Student: How does a binder grip a surface where greasy side chains, which favor burial, lie among hydroxyls and carboxylates, which need water or a polar partner? That is the problem at this site on the thiol reductase thioredoxin from Salipaludibacillus.

The target sequence is: MKKIDSREQLLNKLNTEPQIWVYFYAPMCGTCEIARSFIKMVEQVRENEFVHEVDLNFLKNEAFQWEVQSVPCLIYFERGEPQKKLYAFESVSTVFEFTSDQNSAKKGD

The starting minibinder, 64 residues long, is: NRLRRIARLARENPDFFERNGLGSHVREFLAFVDAGETDPQKRRDMTLIALYLEKRFRALKAAQ

Tutor: On the target, Met41, Val45, Val92 and Phe96 supply the nonpolar surface. Its Gln44, Ser91, Ser93 and Thr94 offer hydrogen bonds, and its Glu47, Glu90 and Glu97 carry negative charge. The binder meets this site mainly with its third helix. All the structures and shifts in binding we discuss come from computation, not experiment.

Student: The first design is Q41K+K55A, both in that helix. Binder Gln41 hydrogen-bonds to target Ser93, while binder Lys55 lies against target Gln44 and Val45 and forms a salt bridge with Glu47. What happens?

Tutor: It scores below the starting design. Lys41 finds no lasting partner, and Ala55 reaches only target Gln44. Losing the salt bridge is a plausible cost, though the hydrogen bond disappears too.

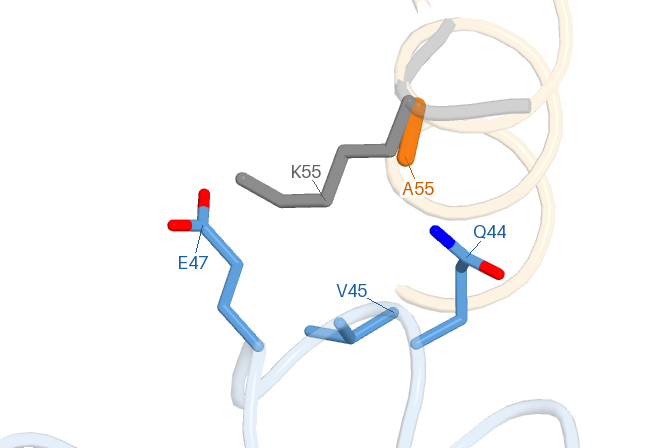
K55A beside target Gln44, Val45 and Glu47, with the old side chain in gray, the new one in orange and target residues in blue. Only one of the repeated predictions is pictured each time, with dashes for its possible hydrogen bonds; the text follows the consensus of the predictions, so the two can differ.

Student: What about P14A+R44L+A50G? Binder Arg44 makes a salt bridge with target Glu97. The binder's Pro14, in helix 1, and Ala50, in helix 3, have no stable contact with the target.

Tutor: Predicted affinity is much higher, and all three mutations carry forward in the best design so far. Leu44 rests against target Ser93 and Glu97, and binder Gln41 gains a hydrogen bond to that glutamate. Compact packing may be worth more than an exposed ion pair, but the other mutations could contribute through the binder's fold.

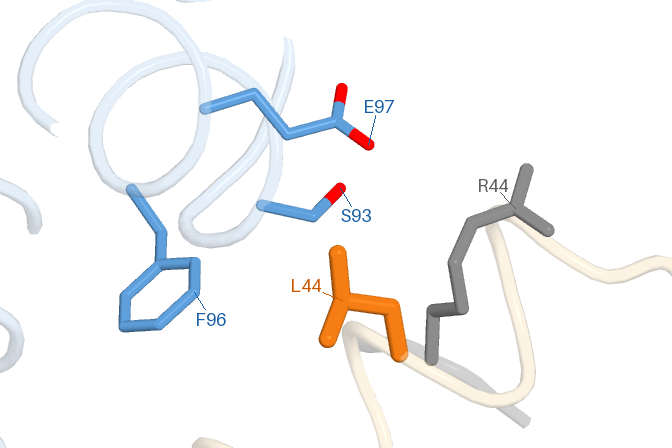
R44L with target Ser93, Phe96 and Glu97.

Student: Next is I49N+Y52T+K55R, all in helix 3. Ile49 grazes target Val92, Tyr52 covers target Met41 and Gln44, and Lys55 pairs with target Glu47.

Tutor: This scores far below the best design so far, with no reliable bound arrangement to inspect. Arginine keeps the charge, so I suspect the lost aromatic and aliphatic surface, but the effects cannot be separated.

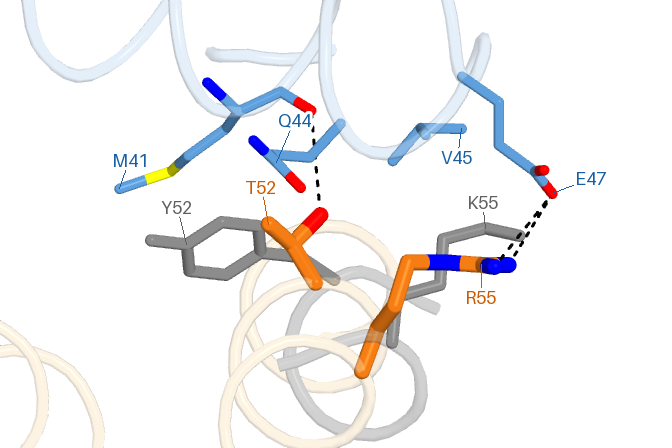
K55R and Y52T with target Met41, Gln44, Val45 and Glu47.

Student: And L48D+K55N+R56S? Binder Leu48 sits mid-helix against target Val92, Ser93 and Phe96. Farther along, Lys55 holds its salt bridge and Arg56 leans on target Gln44.

Tutor: The calculation strongly disfavors it and cannot place the binder with confidence. Burying aspartate against valine and phenylalanine would strip water from a charge without compensation. Removing two positive charges near an acidic residue probably adds to the cost.

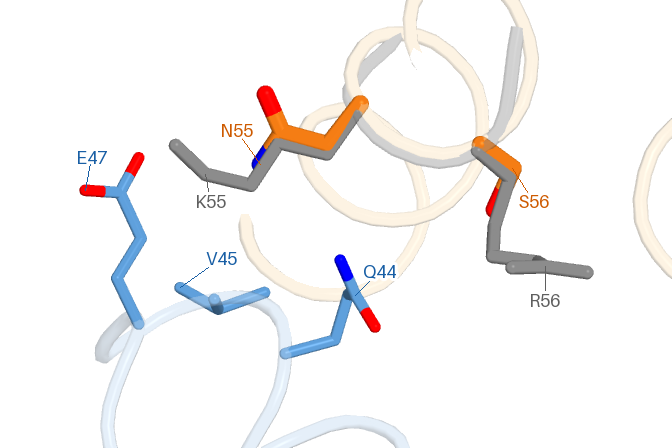
K55N and R56S, overlaid on the earlier design's pose, with target Gln44, Val45 and Glu47.

Student: How does D39E+Q41K fare? Binder Asp39 is in a loop with no steady target partner, and Gln41 now hydrogen-bonds to target Ser93 and Glu97.

Tutor: It is predicted to bind more weakly. Glu39 stays off the target, while Lys41 hydrogen-bonds to target Ser91, Ser93 and Thr94, giving up Glu97. Those contacts look reasonable and do not readily explain the decline.

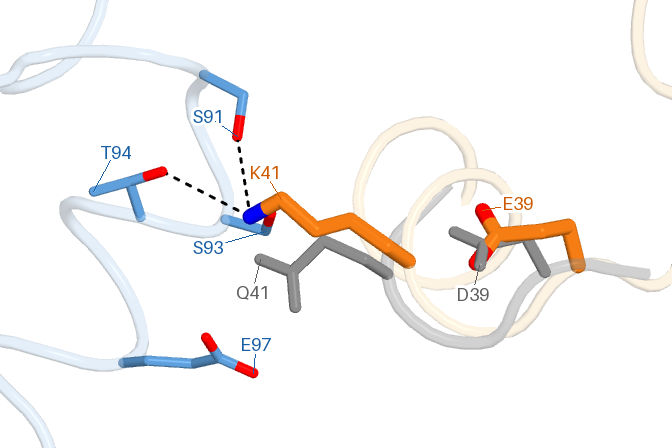
Q41K and D39E with target Ser91, Ser93, Thr94 and Glu97.

Student: Take H25Y+I49R+K55A. His25, in binder helix 2, touches target Met41, Ile49 brushes target Val92, and Lys55 spans target Gln44, Val45 and Glu47.

Tutor: It underperforms badly in silico, and its placement is uncertain. Larger side chains may crowd the nonpolar patch, with arginine bringing a charge there, while alanine cannot keep the salt bridge.

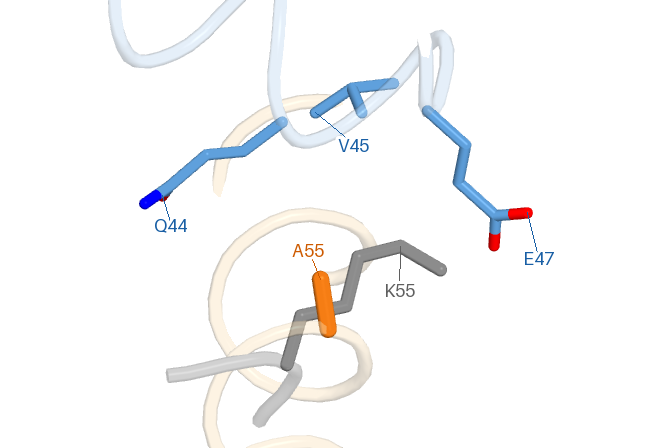
K55A with target Gln44, Val45 and Glu47.

Student: What does L44I+R56I+A62K do? Binder Leu44 contacts target Ser93 and Glu97, Arg56 contacts target Gln44, and Ala62, near the binder's end, has no regular partner.

Tutor: Predicted affinity is much lower. Ile56 still meets target Gln44 and Lys62 stays free, but Ile44 only skims target Ser93, and binder Gln41 loses its bond to target Glu97. Isoleucine branches closer to the backbone than leucine, so it may fill this space poorly, though it is only one of three mutations.

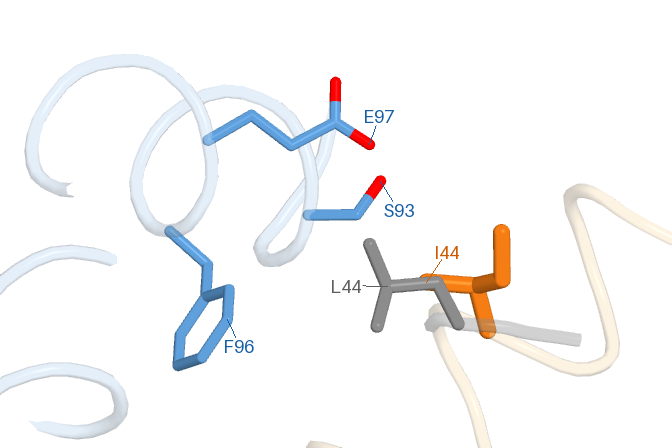
L44I with target Ser93, Phe96 and Glu97.

Student: Then comes Q41S+K55F+R56Q. Binder Gln41 bonds to target Ser93 and Glu97, while Lys55 and Arg56 both meet target Gln44, the lysine also reaching target Val45 and Glu47.

Tutor: It falls far below the best design so far, without a trustworthy model of the complex. Serine may be too short for glutamine's bonds, and phenylalanine cannot form a salt bridge, so both ends of the interface could loosen together.

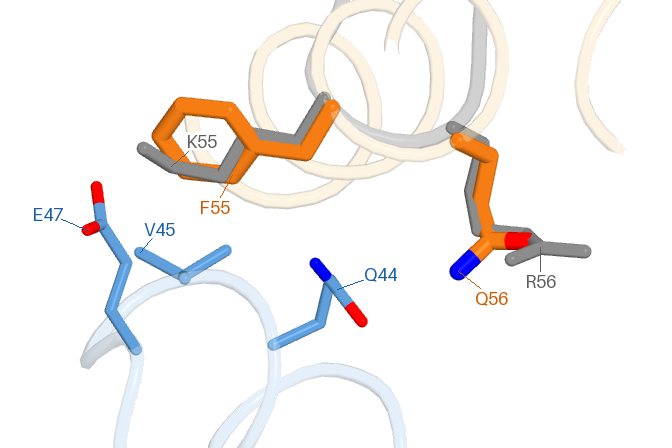
K55F and R56Q with target Gln44, Val45 and Glu47.

Student: Q41Y+Y52W+K55E changes the same hydrogen-bonding glutamine and salt-bridging lysine, plus the tyrosine lying over target Met41 and Gln44. What is the result?

Tutor: It is heavily disfavored by the calculation, and no convincing binding mode emerges. Glu55 would face target Glu47, likely turning attraction into repulsion. The two bulkier side chains may also fit poorly.

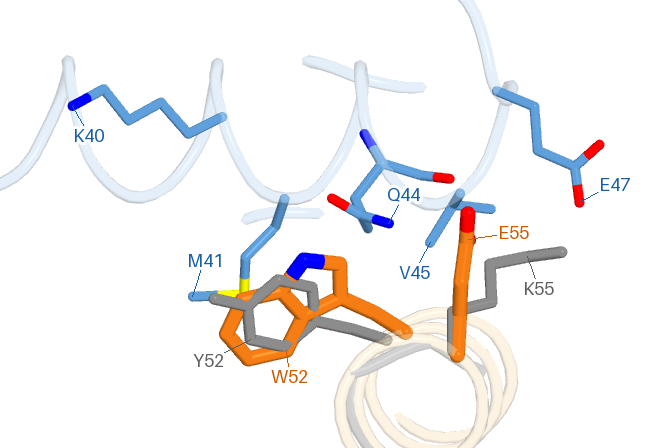
K55E and Y52W, superimposed on the earlier design's pose, with target Lys40, Met41, Gln44, Val45 and Glu47.

Student: What about Q41M+L48M? Binder Gln41 has its bonds to target Ser93 and Glu97, and Leu48 nestles against target Val92, Ser93 and Phe96.

Tutor: Binding is predicted to be far weaker, with the geometry unresolved. Methionine cannot reproduce an amide's hydrogen bonds, and its flexible chain may pack less snugly than branched leucine. Either change could be responsible.

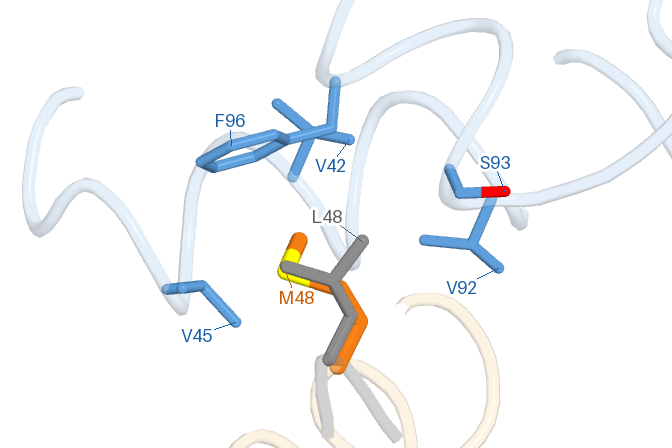
L48M with target Val42, Val45, Val92, Ser93 and Phe96.

Student: L44R+G50A restores two starting residues. Binder Leu44 lies on target Ser93 and Glu97, while Gly50 makes no persistent contact. How does that compare?

Tutor: It scores below the best design so far. Arg44 regains the salt bridge with target Glu97, but binder Gln41 loses its bond there, so the two may compete. Since Ala14 remains, P14A alone seems insufficient for the whole earlier gain.

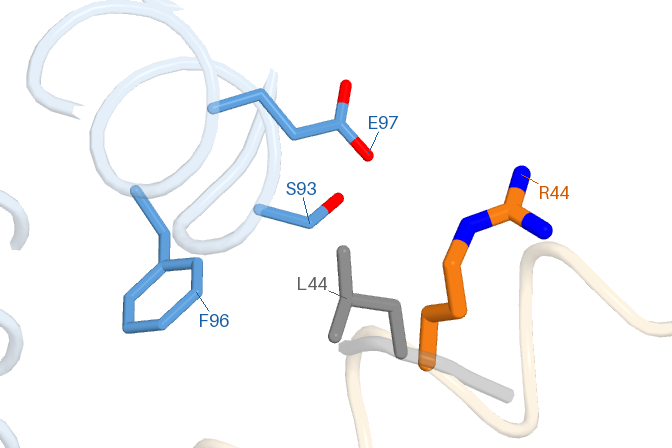
L44R with target Ser93, Phe96 and Glu97.

Student: And H25N+Q41K? Binder His25 rests on target Met41, and Gln41 bonds to target Ser93 and Glu97.

Tutor: This is predicted to bind more tightly and becomes the best design so far, keeping both mutations. Asn25 hardly reaches target Met41, while Lys41 bonds to target Ser91, Ser93 and Thr94. An ammonium group suits clustered hydroxyls, yet the same bonds appear in the disfavored D39E+Q41K. Perhaps Asn25 helps or Glu39 hurts; the contacts do not settle it.

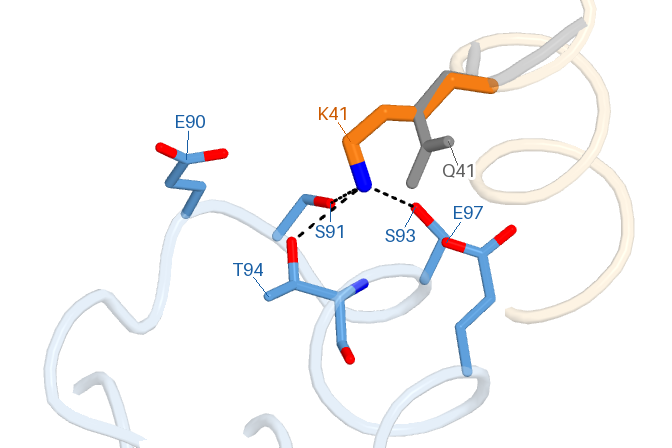
Q41K with target Glu90, Ser91, Ser93, Thr94 and Glu97.

Student: From there, consider K41L+L48M+L51V. Binder Lys41 engages those hydroxyl residues, Leu48 meets target Val92, Ser93 and Phe96, and Leu51 touches target Val45.

Tutor: Predicted affinity drops sharply, and the binder has no dependable placement. Leucine's side chain cannot donate hydrogen bonds, and a shorter Val51 may miss its partner. L48M again accompanies a large loss, though again in company.

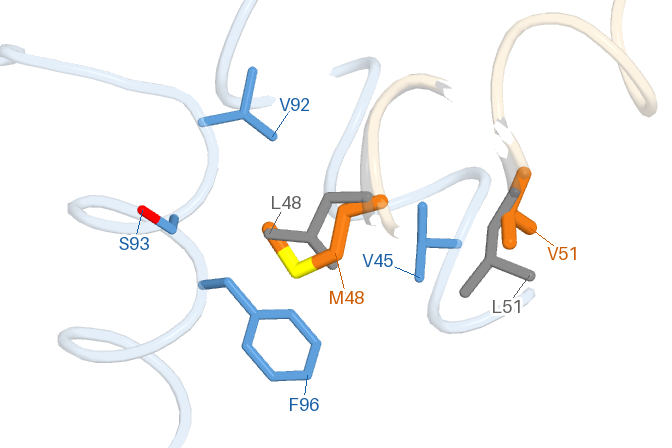
L48M and L51V with target Val45, Val92, Ser93 and Phe96.

Student: What of N25H+Y52E+R56Q? Binder Asn25 lightly touches target Met41, Tyr52 covers target Met41 and Gln44, and Arg56 also meets that glutamine.

Tutor: It underperforms by a wide margin in silico, leaving no credible complex. A likely contributor is glutamate, which puts a charge where a broad ring shields the target's methionine.

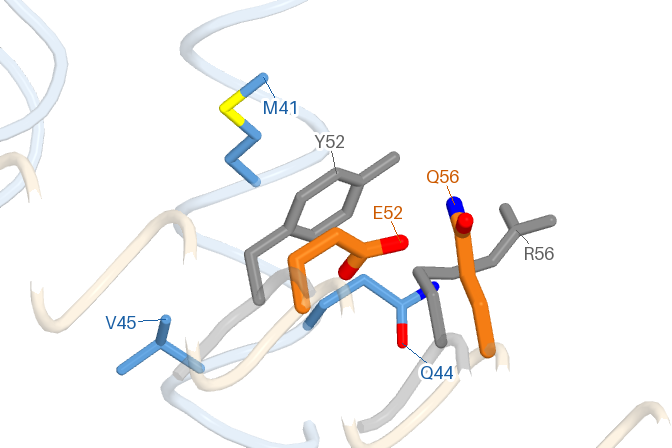
Y52E and R56Q with target Met41, Gln44 and Val45.

Student: How about L44F+L48V? Binder Leu44 contacts target Ser93 and Glu97, and Leu48, one turn along, contacts target Val92, Ser93 and Phe96.

Tutor: It scores far below the best design so far. Phe44 meets target Ser93 and Phe96, Val48 shifts to target Met41, Val45 and Val92, and binder Ile49 picks up target Met41. Binder Lys41 loses its hydrogen bonds to the target. Redistributing bulk appears to shift the helix, sacrificing polar contacts even though both replacements are hydrophobic.

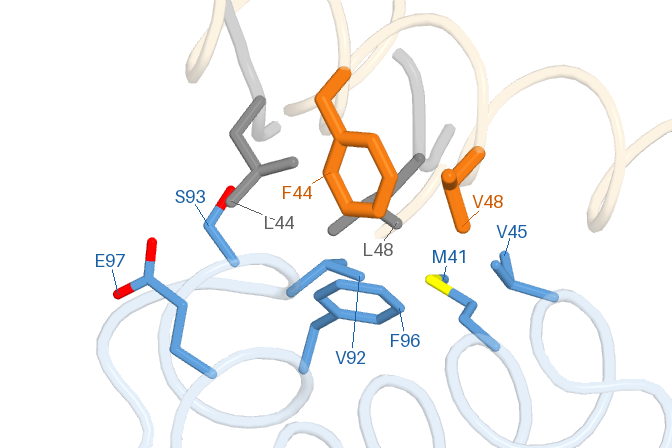
L48V and L44F with target Met41, Val45, Val92, Ser93, Phe96 and Glu97.

Student: Next is D45S+L48V+R56A. Binder Asp45 hydrogen-bonds to target Ser91 and Ser93, including the latter's backbone, and touches Val92. Leu48 sits by target Val92 and Phe96, and Arg56 by target Gln44.

Tutor: The calculation strongly disfavors it and gives no secure orientation. All three side chains shrink. Serine probably cannot replace a carboxylate that accepts several hydrogen bonds at once, and the other mutations remove packing surface.

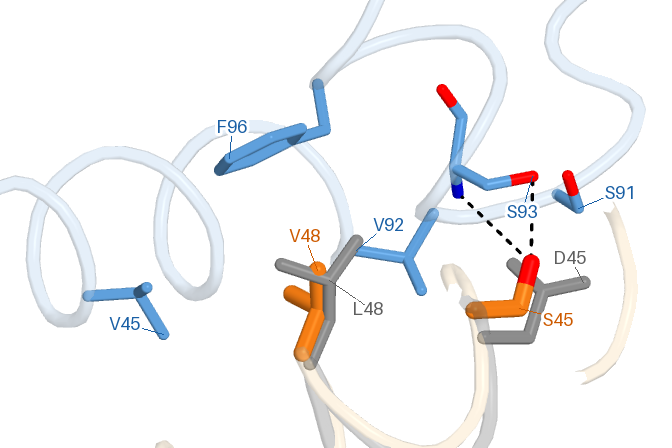
L48V and D45S with target Val45, Ser91, Val92, Ser93 and Phe96.

Student: What happens with K41A+R56K? Binder Lys41 bonds to target Ser91, Ser93 and Thr94, and Arg56 lies along target Gln44.

Tutor: It is predicted to bind much more weakly. Lys56 preserves the contact with target Gln44, whereas Ala41 scarcely reaches target Ser93. That points to the missing hydrogen bonds, without excluding a cost from R56K.

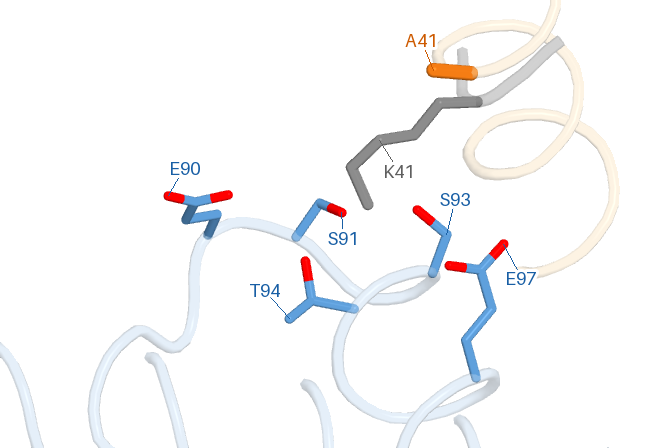
K41A with target Glu90, Ser91, Ser93, Thr94 and Glu97.

Student: And N25H+L44R? Binder Asn25 grazes target Met41, and Leu44 rests on target Ser93 and Glu97.

Tutor: Predicted affinity is far lower. His25 settles back against target Met41 and Arg44 recovers its salt bridge with target Glu97, so the contacts alone do not explain the loss. It agrees with the earlier comparisons favoring designs with Leu44, though none isolates that residue.

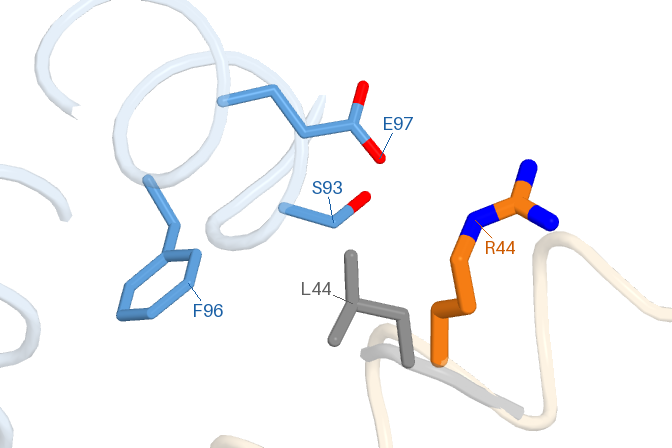
L44R with target Ser93, Phe96 and Glu97.

Student: Which design is best overall?

Tutor: The one carrying P14A+H25N+Q41K+R44L+A50G. It scores far above the start, and its interface is predicted with confidence.

Its sequence is: NRLRRIARLARENADFFERNGLGSNVREFLAFVDAGETDPKKRLDMTLIGLYLEKRFRALKAAQ

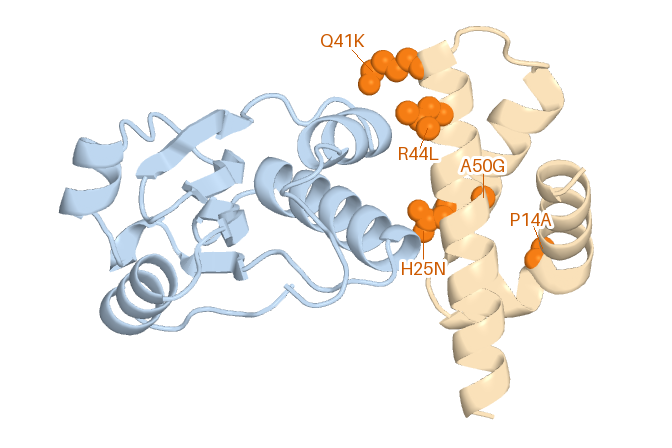
The whole final complex, with the target in pale blue, the binder in pale orange and side chains that differ from the start as orange spheres.

Student: So what does this target want from a binder?

Tutor: The predictions favor a helix with a fitted nonpolar middle and polar anchors at both ends. At one end, binder Lys41 and Asp45 hydrogen-bond around target Ser91 and Ser93. In the middle, binder Leu44 lies on target Ser93 and Glu97, while the binder's Leu48, Ile49, Leu51 and Tyr52 cover the target's Val92, Phe96, Val45 and Met41. At the other end, binder Lys55 pairs with target Glu47, and binder Arg56 rests on target Gln44.

Because the mutations come in groups, each preference is an inference. Still, the calculations disfavor designs that put charge into the nonpolar middle, reshape the leucines at binder positions 44 and 48, shorten the polar anchors or replace Lys55. They also caution against trading Leu44 for arginine just to gain a salt bridge.